# Fitting an antibody around a tryptophan loop

A tryptophan sits in a short loop of our target, offering a broad aromatic ring right beside an aspartate. The target is a protein, or possibly one domain of it, from the uncultured bacterium plasmid pRGI00460.

Here is its sequence: MDVVIRDAKTIEEFKNRRADMEQRATHYYETHRAACEDWRDGEPSRALYSWDGSFIVEYTSGRWWHYRDTSSGVEWY

And here is the antibody Fv we start from: VH: EVQLQQSGPELVKPGASVKVSCKASGYSFTDSLFYWVKQSHGKSLEWIGYIIPYIGSASYNQKFKGKATLTVDKSSSTAFMHLNSLTSEDSAVYYCARTPTQRPPPEAYWGQGTSVTVSS VL: DIVLTQSPASLAVSLGQRATISCKASQSLFFYEFNLLNWYQQKPGQPPKLLIYAASKLESAIPARFSGSGSGTDFTLNIHPVQEEDAATYYCQQLRQLPYTFGGGTKLEIK

Co-folded model of the target and the binder:
């Protein structure tokens, strides 16, 4: 899984952000897939933060989803 | 061509309810985020909330919780905003807006606005 | 709620000159690699139109005479050269946290 990090100022910052983003992407993937009867998007291939404040996970299907944490759980769109 | 067509003007009495419609065309309805904005005459824009058609989930500005309810009808590609217990403070133009979710950002498509006038 | 304070409330700019509009946020709008601020143009009787997203990125089909800059809490919309069709009210909006508030608006007139 690739992550997009454009503004890290140090190698240590980059590594920490990469680890956090990979963990977040895995969490969103598992949560979303578990809520689907027939998951068809494959596995996470790319992750990035979006200009609207959401987190994007792109899948091997070519589909991507926006994810956000809410008080009632994870939402995706 | 992507279009959002809102329902026509509403003139209503205090205490009534209205349901504003926002019909979308030209793009996949469920691959969009819909949001609503209030603009009182001569004033700034107020963000009401958004609805995610794919899952039917809505999030609201706390100021509008209990006042506005956002829904969608996938079969007619229409987003709705229901305003209850109307007062003169609810008189405004209401806009729906649509942001595609499955392509690089951003394109924001806006409806033409729906005037709601509450008068006794 | 994050408060966006726009200044000036109105300005008049000669054709071909530069218009500069400020938007100041009560909290930082920085989120990872983005400053989560949009700029909109609204002409009378029309819905708002997105000009700039992520503080500095130009929306497709918007002329290059529009530009956005700034970071954190201080943001600027610049229009240069100003044209007659740019007479409108301009709003900033933050997307950093719910509710996604707007600024009070800045009315631009061409003199």
């Amino acid at each position: 899984m690739d992550v997009v990090i454009r503004d890290a100022k140090t190698i240590e910052e980059f590594k920490n952000r990469r680890a956090d983003m990979e963990q977040r992407a895995t969490h969103y993937y598992e949560t979303h897939r578990a809520a689907c009867e027939d998951w068809r998007d494959g596995e996470p291939s790319r992750a990035l933060y979006s200009w609207d404040g959401s987190f994007i996970v792109e899948y091997t299907s070519g589909r991507w989803w926006h994810y956000r944490d809410t008080s009632s759980g994870v939402e995706w769109y | 061509e992507v279009q959002l067509q809102q329902s026509g003007p509403e003139l209503v009495k205090p205490g009534a309810s209205v349901k504003v419609s926002c019909k979308a065309s030209g793009y996949s309805f469920t691959d969009s985020l819909f949001y609503w904005v209030k603009q009182s005459h001569g004033k700034s824009l107020e963000w009401i909330g958004y609805i995610i058609p794919y899952i039917g989930s809505a999030s609201y500005n706390q100021k509008f919780k209990g006042k506005a309810t956002l829904t969608v009808d996938k079969s007619s590609s229409t987003a709705f905003m229901h305003l209850n217990s109307l007062t003169s403070e609810d008189s405004a133009v209401y806009y729906c807006a649509r942001t595609p979710t499955q392509r690089p950002p951003p394109e924001a498509y806006w409806g033409q606005g729906t005037s709601v006038t509450v008068s006794s | 709620d994050i408060v966006l304070t726009q200044s000036p409330a109105s300005l008049a700019v000669s054709l071909g000159q530069r218009a500069t509009i400020s938007c100041k946020a009560s909290q930082s709008l920085f989120f990872y690699e983005f400053n989560l601020l949009n700029w909109y143009q609204q002409k009378p009787g029309q819905p708002p139109k997105l000009l700039i997203y992520a503080a500095s990125k130009l929306e497709s089909a918007i002329p290059a005479r529009f530009s956005g800059s700034g970071s954190g809490t201080d943001f600027t919309l610049n229009i240069h050269p100003v044209q007659e069709e740019d007479a409108a009210t301009y709003y900033c909006q933050q997307l950093r946290q719910l509710p996604y508030t707007f600024g009070g608006g800045t009315k631009l007139e061409i003199k």

The structures and binding effects we discuss are all computed, not measured, and may be mistaken.

Heavy-chain residues carry H:, light-chain residues L:, and target residues no prefix. Numbering runs sequentially along each chain.

Our tryptophan is Trp51, and the light chain covers its loop. The heavy chain meets the strands bearing Arg63 to His66 and Glu75 to Tyr77. Each variant is built on the running best and compared with it.

## 1. H:I55E

We begin with H:I55E in CDR-H2, which scores level with the starting design and is not kept. Isoleucine packs against Glu75 and Trp76. Glutamate leaves Glu75 but keeps touching Trp76 and adds a hydrogen bond to it, while H:Tyr54 loses that ring. The gains and losses seem to cancel.

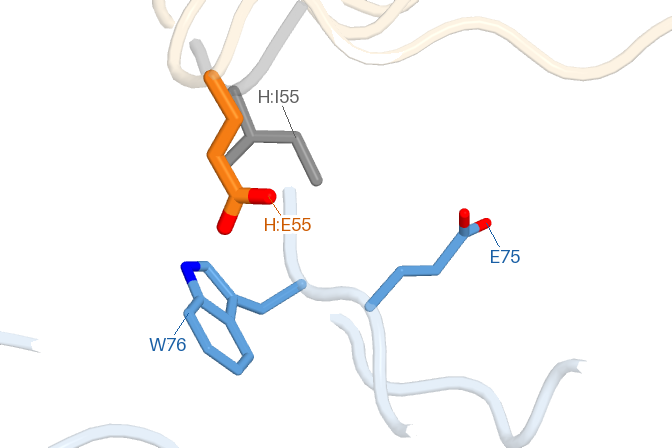
H:I55E beside Glu75 and Trp76, with the old side chain gray, the new one orange and target residues blue. Here and below, any dashes link polar atoms that lie close in one sampled model; the text goes by what most predictions agree on, which may be fewer bonds.

## 2. H:Q102D

H:Q102D, in CDR-H3, scores far below the running best. Glutamine packs against Arg63 and Trp64, hydrogen bonding to the arginine and to the tryptophan's backbone. You might expect aspartate to pair with the arginine, but it only grazes both residues. It is probably too short.

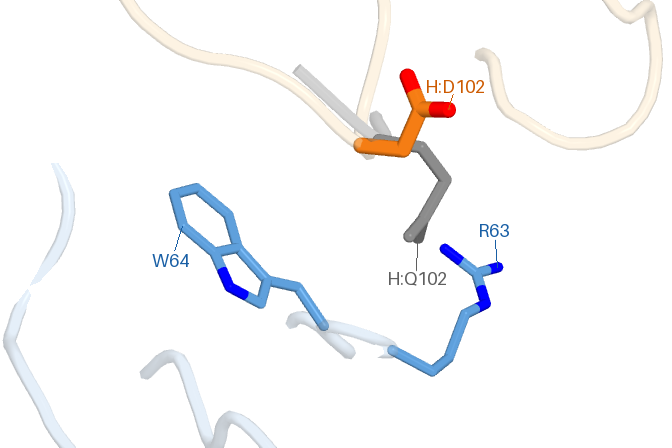
H:Q102D with Arg63 and Trp64.

## 3. H:A108I

With H:A108I, also in CDR-H3, we get a variant that scores above the start and becomes the running best. Neither side chain holds a steady target contact here, although L:Leu95 now packs against Trp51. The larger hydrophobic group may act indirectly, by bracing nearby loops.

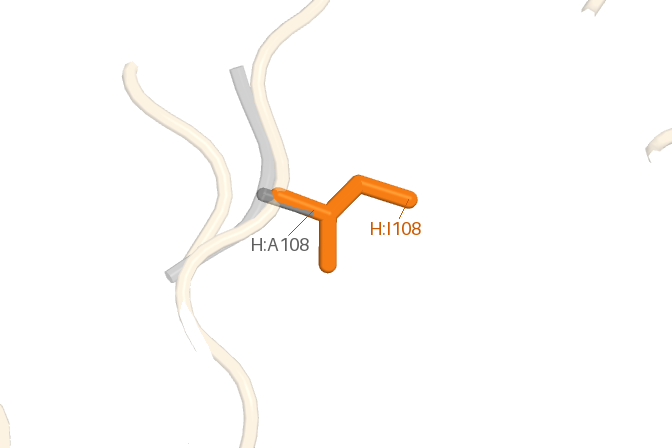
H:A108I, with no target residue near enough to draw.

## 4. H:Q102I/L:L95H

The pair H:Q102I/L:L95H scores far below the running best. Isoleucine packs against Trp64, which glutamine only brushes in the current model, but H:Pro104 loses that ring. In CDR-L3, histidine gives up leucine's contact with Trp51 and hydrogen bonds to the backbone of Asp52. We cannot divide the cost between the two mutations.

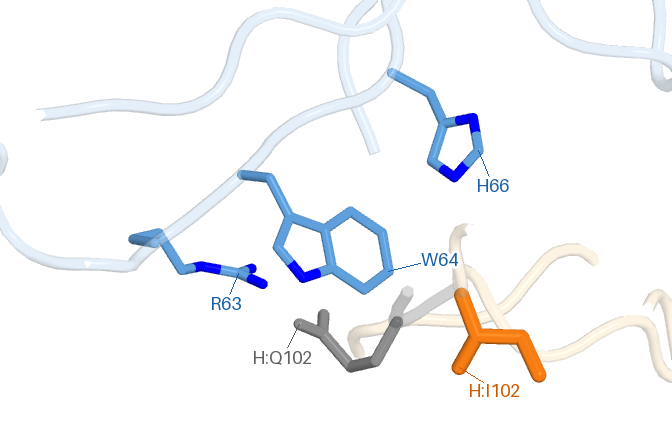
H:Q102I with Arg63, Trp64 and His66.

## 5. H:L33I/H:Y50W

Next comes H:L33I/H:Y50W, scoring below the running best. In CDR-H1, isoleucine meets Tyr77 just as leucine does. In CDR-H2, tryptophan packs against Arg68, abandoning tyrosine's packing and hydrogen bond with Glu75. Losing a hydroxyl that suits that carboxylate is a plausible cause, though neither mutation is tested alone.

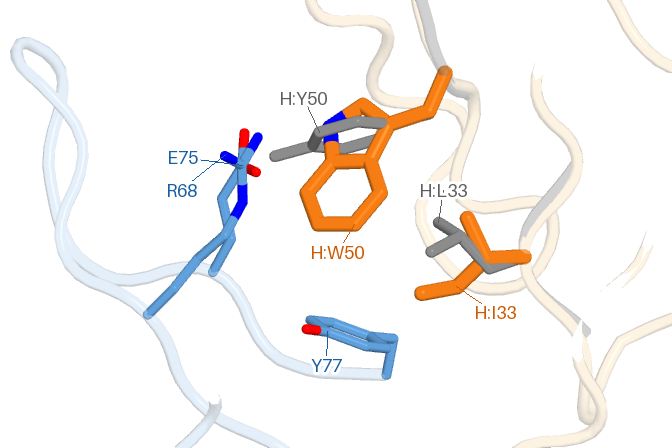
H:L33I/H:Y50W among Arg68, Glu75 and Tyr77.

## 6. H:I55L/L:F34N

H:I55L/L:F34N scores above the running best, and we carry both mutations forward. Leucine preserves the packing on Glu75 and Trp76. In CDR-L1, phenylalanine lies against Tyr49, Ser50 and Trp51, whereas asparagine hardly reaches them.

Around them, H:Thr99 gains Trp51, and L:Glu33 gains Ile5 and a hydrogen bond to the backbone of Arg6, while L:Tyr32 loses its bond to Tyr49. Removing a bulky ring may let the interface resettle, but the credit belongs to the pair.

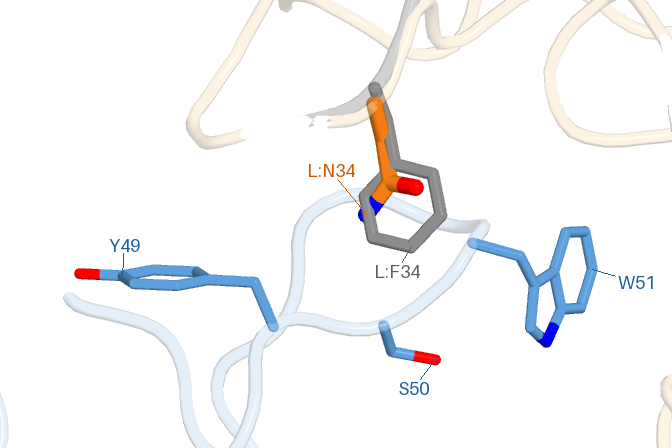
L:F34N beside Tyr49, Ser50 and Trp51.

## 7. L:L36R/L:L95F

For L:L36R/L:L95F, the result is a variant scoring far below the running best. L:Leu36 in CDR-L1 packs against Asp52 and Gly53, and L:Leu95 against Trp51. With both replaced, the complex cannot be modelled reliably, so we have no new contacts to read. Two larger side chains might crowd the loop.

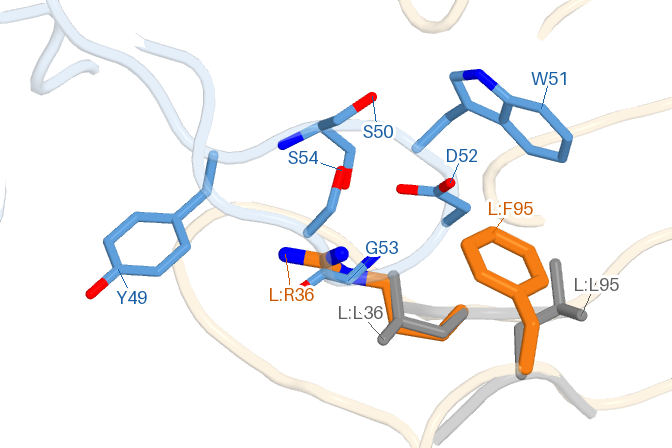
L:L36R/L:L95F laid onto the earlier design's pose, near the target stretch from Tyr49 to Ser54.

## 8. H:T99Q/H:P105E

Two CDR-H3 mutations, H:T99Q/H:P105E, together score above the running best and take its place. Glutamine keeps threonine's packing on Trp51 and adds a hydrogen bond to Asp52. A longer arm ending in an amide suits a ring next to a carboxylate. Neither proline nor glutamate at H:105 has a steady target contact, but losing proline could alter the loop, so the new bond may be only part of the explanation.

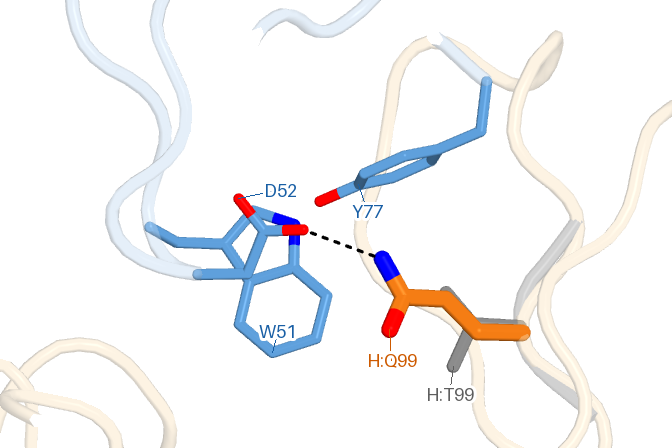
H:T99Q with Trp51, Asp52 and Tyr77.

## 9. H:Q102N

H:Q102N scores below the running best. In this design, glutamine packs against Arg63 and Trp64 and hydrogen bonds to the latter's backbone. Asparagine has the same amide on an arm one carbon shorter, and it merely skims Trp64. H:Pro104 picks up that ring, apparently without making up the loss.

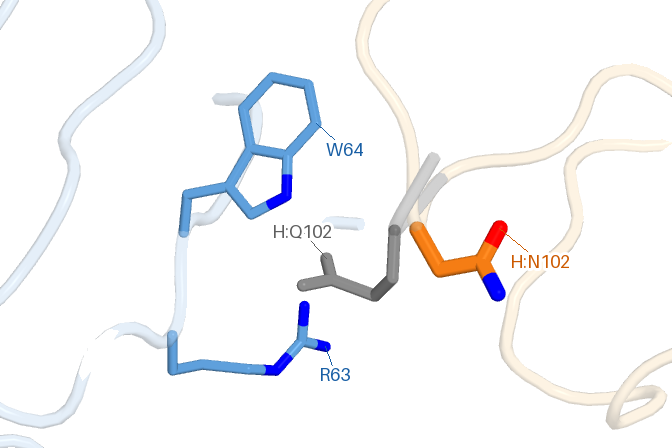
H:Q102N next to Arg63 and Trp64.

## 10. H:L55Y

Putting in H:L55Y gives a variant that scores far below the running best. Leucine touches both Glu75 and Trp76; tyrosine keeps only Trp76, and H:Tyr54 loses its contact there. Glutamate gives up the same contacts at no net cost in variant 1, so perhaps the ring's bulk or the missing hydrogen bond to Trp76 makes the difference.

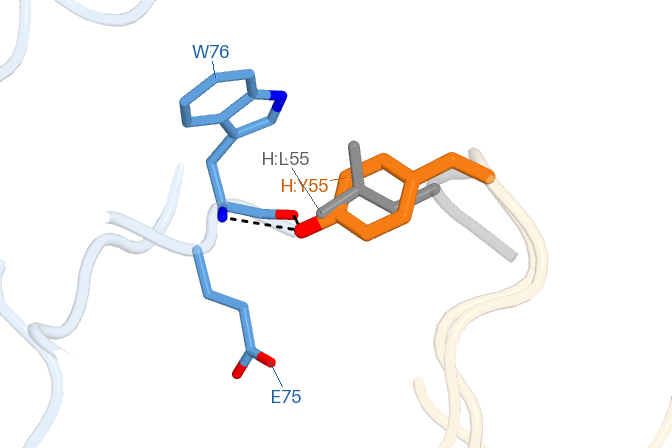
H:L55Y beside Glu75 and Trp76.

## 11. H:Q102N/H:R103T

H:Q102N/H:R103T also scores below the running best. Asparagine again loses glutamine's hold on Arg63 and Trp64, and H:103 trades a faint touch on Trp64 for one on His66. H:Pro104 gains Trp64 packing and a backbone hydrogen bond with Trp51, but the backbone bonds linking H:Thr101 to Trp64 and L:Asn34 to Ser50 disappear.

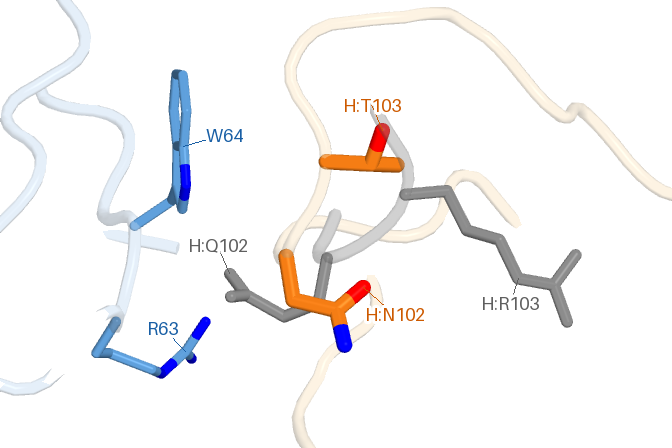
H:Q102N/H:R103T with Arg63 and Trp64.

## 12. L:L95Y

L:L95Y scores about even with the running best, so leucine stays. Tyrosine packs against Trp51 and Asp52, which leucine now scarcely reaches, and H:Thr101 gains a backbone bond with His66. However, H:Ile108, which by now touches Trp51, loses that contact. One partner for the ring seems to replace another.

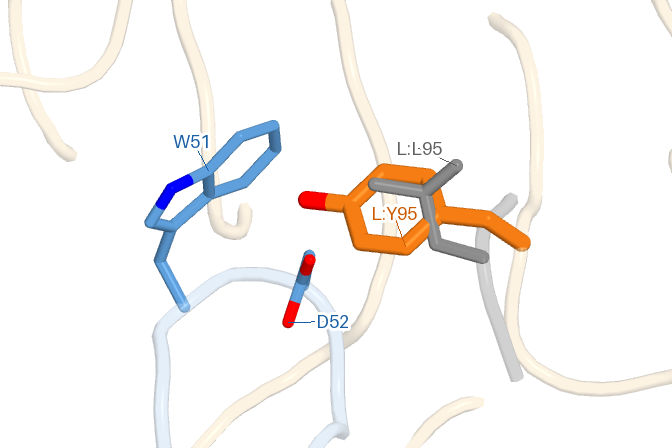
L:L95Y beside Trp51 and Asp52.

## 13. H:A58T/H:Q102N

When we combine H:A58T/H:Q102N, the variant scores below the running best. Neither alanine nor threonine at H:58, in CDR-H2, steadily touches the target. Asparagine falls short of Arg63 and Trp64, and H:Thr101 loses its Trp64 bond. New contacts from H:Pro104 and L:Leu36 to Trp51 do not appear to compensate.

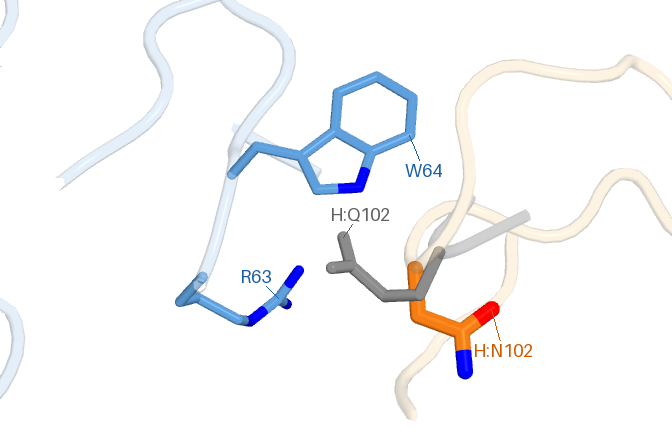
H:Q102N with target residues Arg63 and Trp64.

## 14. H:Q102N/L:E59Q

H:Q102N/L:E59Q likewise scores below the running best. L:59, in CDR-L2, has no steady target contact, charged or neutral. Both hydrogen bonds to Trp64, from H:Gln102 and H:Thr101, are gone, as is the bond from L:Asn34 to Ser50. Since H:Q102N is costly alone, it is the likely cause here too.

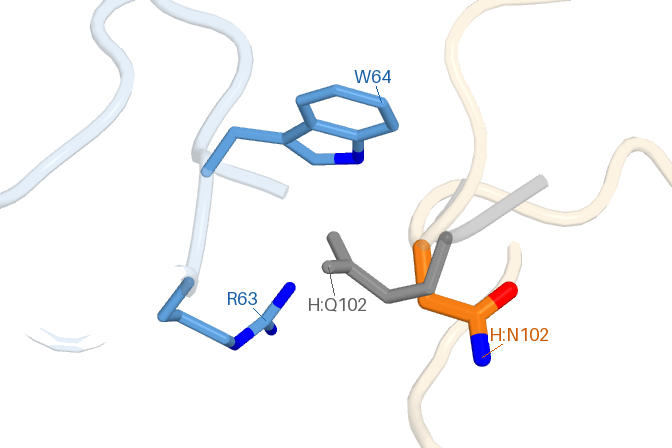
H:Q102N near Arg63 and Trp64.

## 15. H:Q102Y

What about H:Q102Y? It scores below the running best. Despite its size, tyrosine makes only glancing contact with Arg63 and Trp64, and glutamine's hydrogen bond is lost. H:Thr101 loses its Trp64 bond too, and H:Ile108 leaves Trp51. Length alone seems insufficient: this spot appears to need a flexible arm with a well-placed amide.

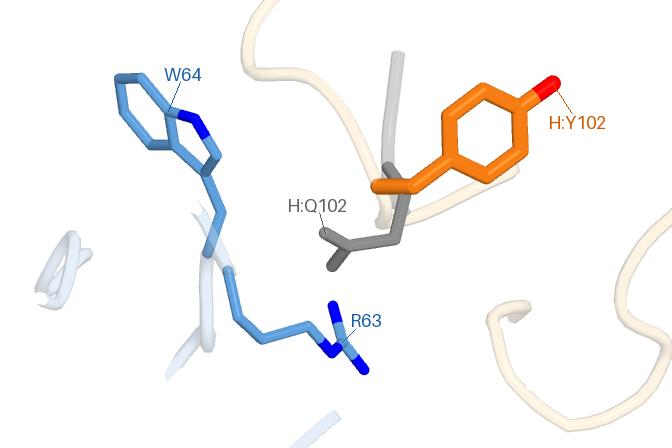
H:Q102Y with Arg63 and Trp64.

## 16. H:Y54V

H:Y54V, in CDR-H2, scores on a par with the running best and is not carried forward. Tyrosine spans Trp65 and Trp76, while valine touches only Trp65; L:Asn34 also loses its bond to Ser50. A small hydrophobic side chain seems adequate here.

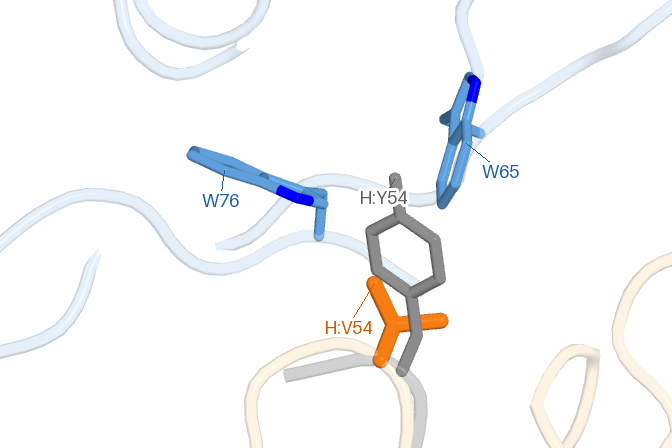
H:Y54V beside Trp65 and Trp76.

## 17. H:L33F/H:T101A

The double mutation H:L33F/H:T101A scores far below the running best. Phenylalanine keeps leucine's contact with Tyr77. Alanine also touches Tyr77, but lacks threonine's packing on His66 and backbone bond with Trp64. Neighboring H:Gln102 lets go of Trp64 as well. Either mutation might shift CDR-H3, and a new salt bridge from L:Glu33 to Arg6 does not offset the losses.

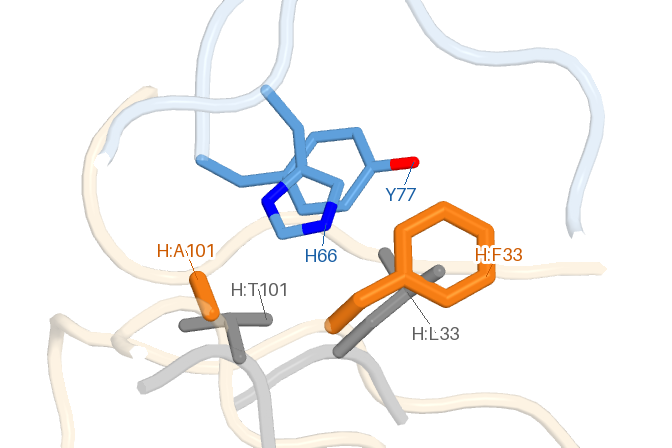
H:L33F/H:T101A with His66 and Tyr77.

## 18. H:T101E/L:Y32M

H:T101E/L:Y32M scores far below the running best. Glutamate packs against Arg63, giving up threonine's contacts with Trp64, His66 and Tyr77, while H:Gln102 loses both Arg63 and Trp64. In CDR-L1, methionine retains Tyr49 but not the hydrogen bond tyrosine makes with Arg24. Disruption along the Trp64 strand is a likely cost, though the two mutations remain entangled.

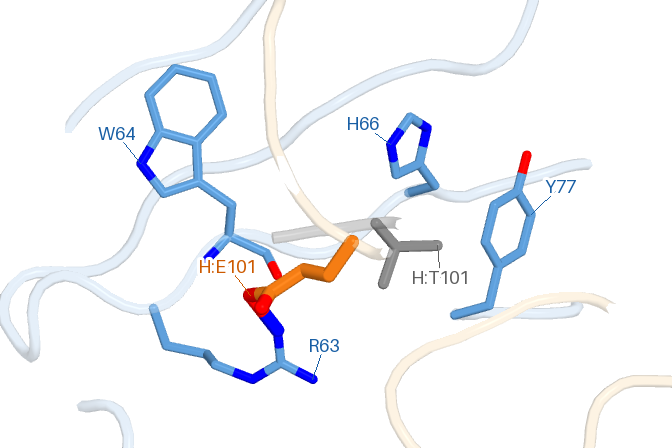
H:T101E among Arg63, Trp64, His66 and Tyr77.

## What this target wants

The best design overall is variant 8, carrying H:I55L/H:T99Q/H:P105E/H:A108I/L:F34N. It scores far above the start, and its predicted interface is a confident one.

Here is its sequence: VH: EVQLQQSGPELVKPGASVKVSCKASGYSFTDSLFYWVKQSHGKSLEWIGYIIPYLGSASYNQKFKGKATLTVDKSSSTAFMHLNSLTSEDSAVYYCARQPTQRPEPEIYWGQGTSVTVSS VL: DIVLTQSPASLAVSLGQRATISCKASQSLFFYENNLLNWYQQKPGQPPKLLIYAASKLESAIPARFSGSGSGTDFTLNIHPVQEEDAATYYCQQLRQLPYTFGGGTKLEIK

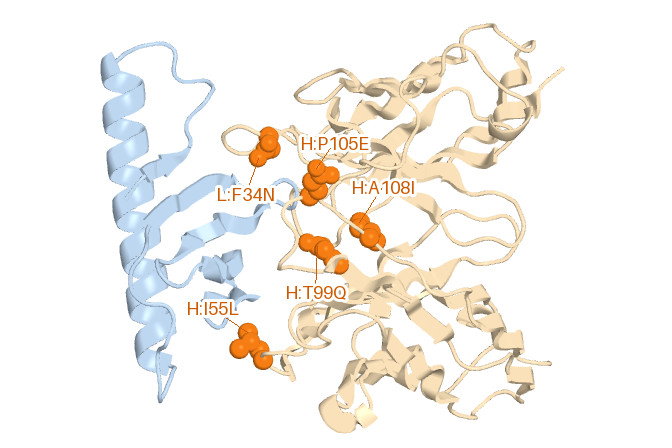
The whole final complex, with the target pale blue, the binder pale orange and side chains that differ from the start as orange spheres.

The predictions favor surrounding Trp51 with nonpolar surface, supplied here by H:Pro106, H:Ile108 and L:Tyr53, while glutamine at H:99 touches the ring and hydrogen bonds to Asp52. They also favor a small polar asparagine at L:34, by the Ser50 backbone, although it and H:Gln99 each arrive with another mutation.

Along the Trp64 strand, the clearest preference is for glutamine at H:102, with compact threonine beside it at H:101; every variant replacing either scores lower. H:Asp31 adds a salt bridge to Arg63. Near Glu75, the models favor tyrosine's hydroxyl at H:50 and a medium-sized side chain such as leucine at H:55, while H:54 and L:95 allow some choice.

What the predictions disfavor is a shorter or aromatic residue at H:102, tyrosine at H:55, and enlarging L:36 and L:95 together. Above all, they favor preserving the hydrogen bonds between CDR-H3 and the Trp64 strand.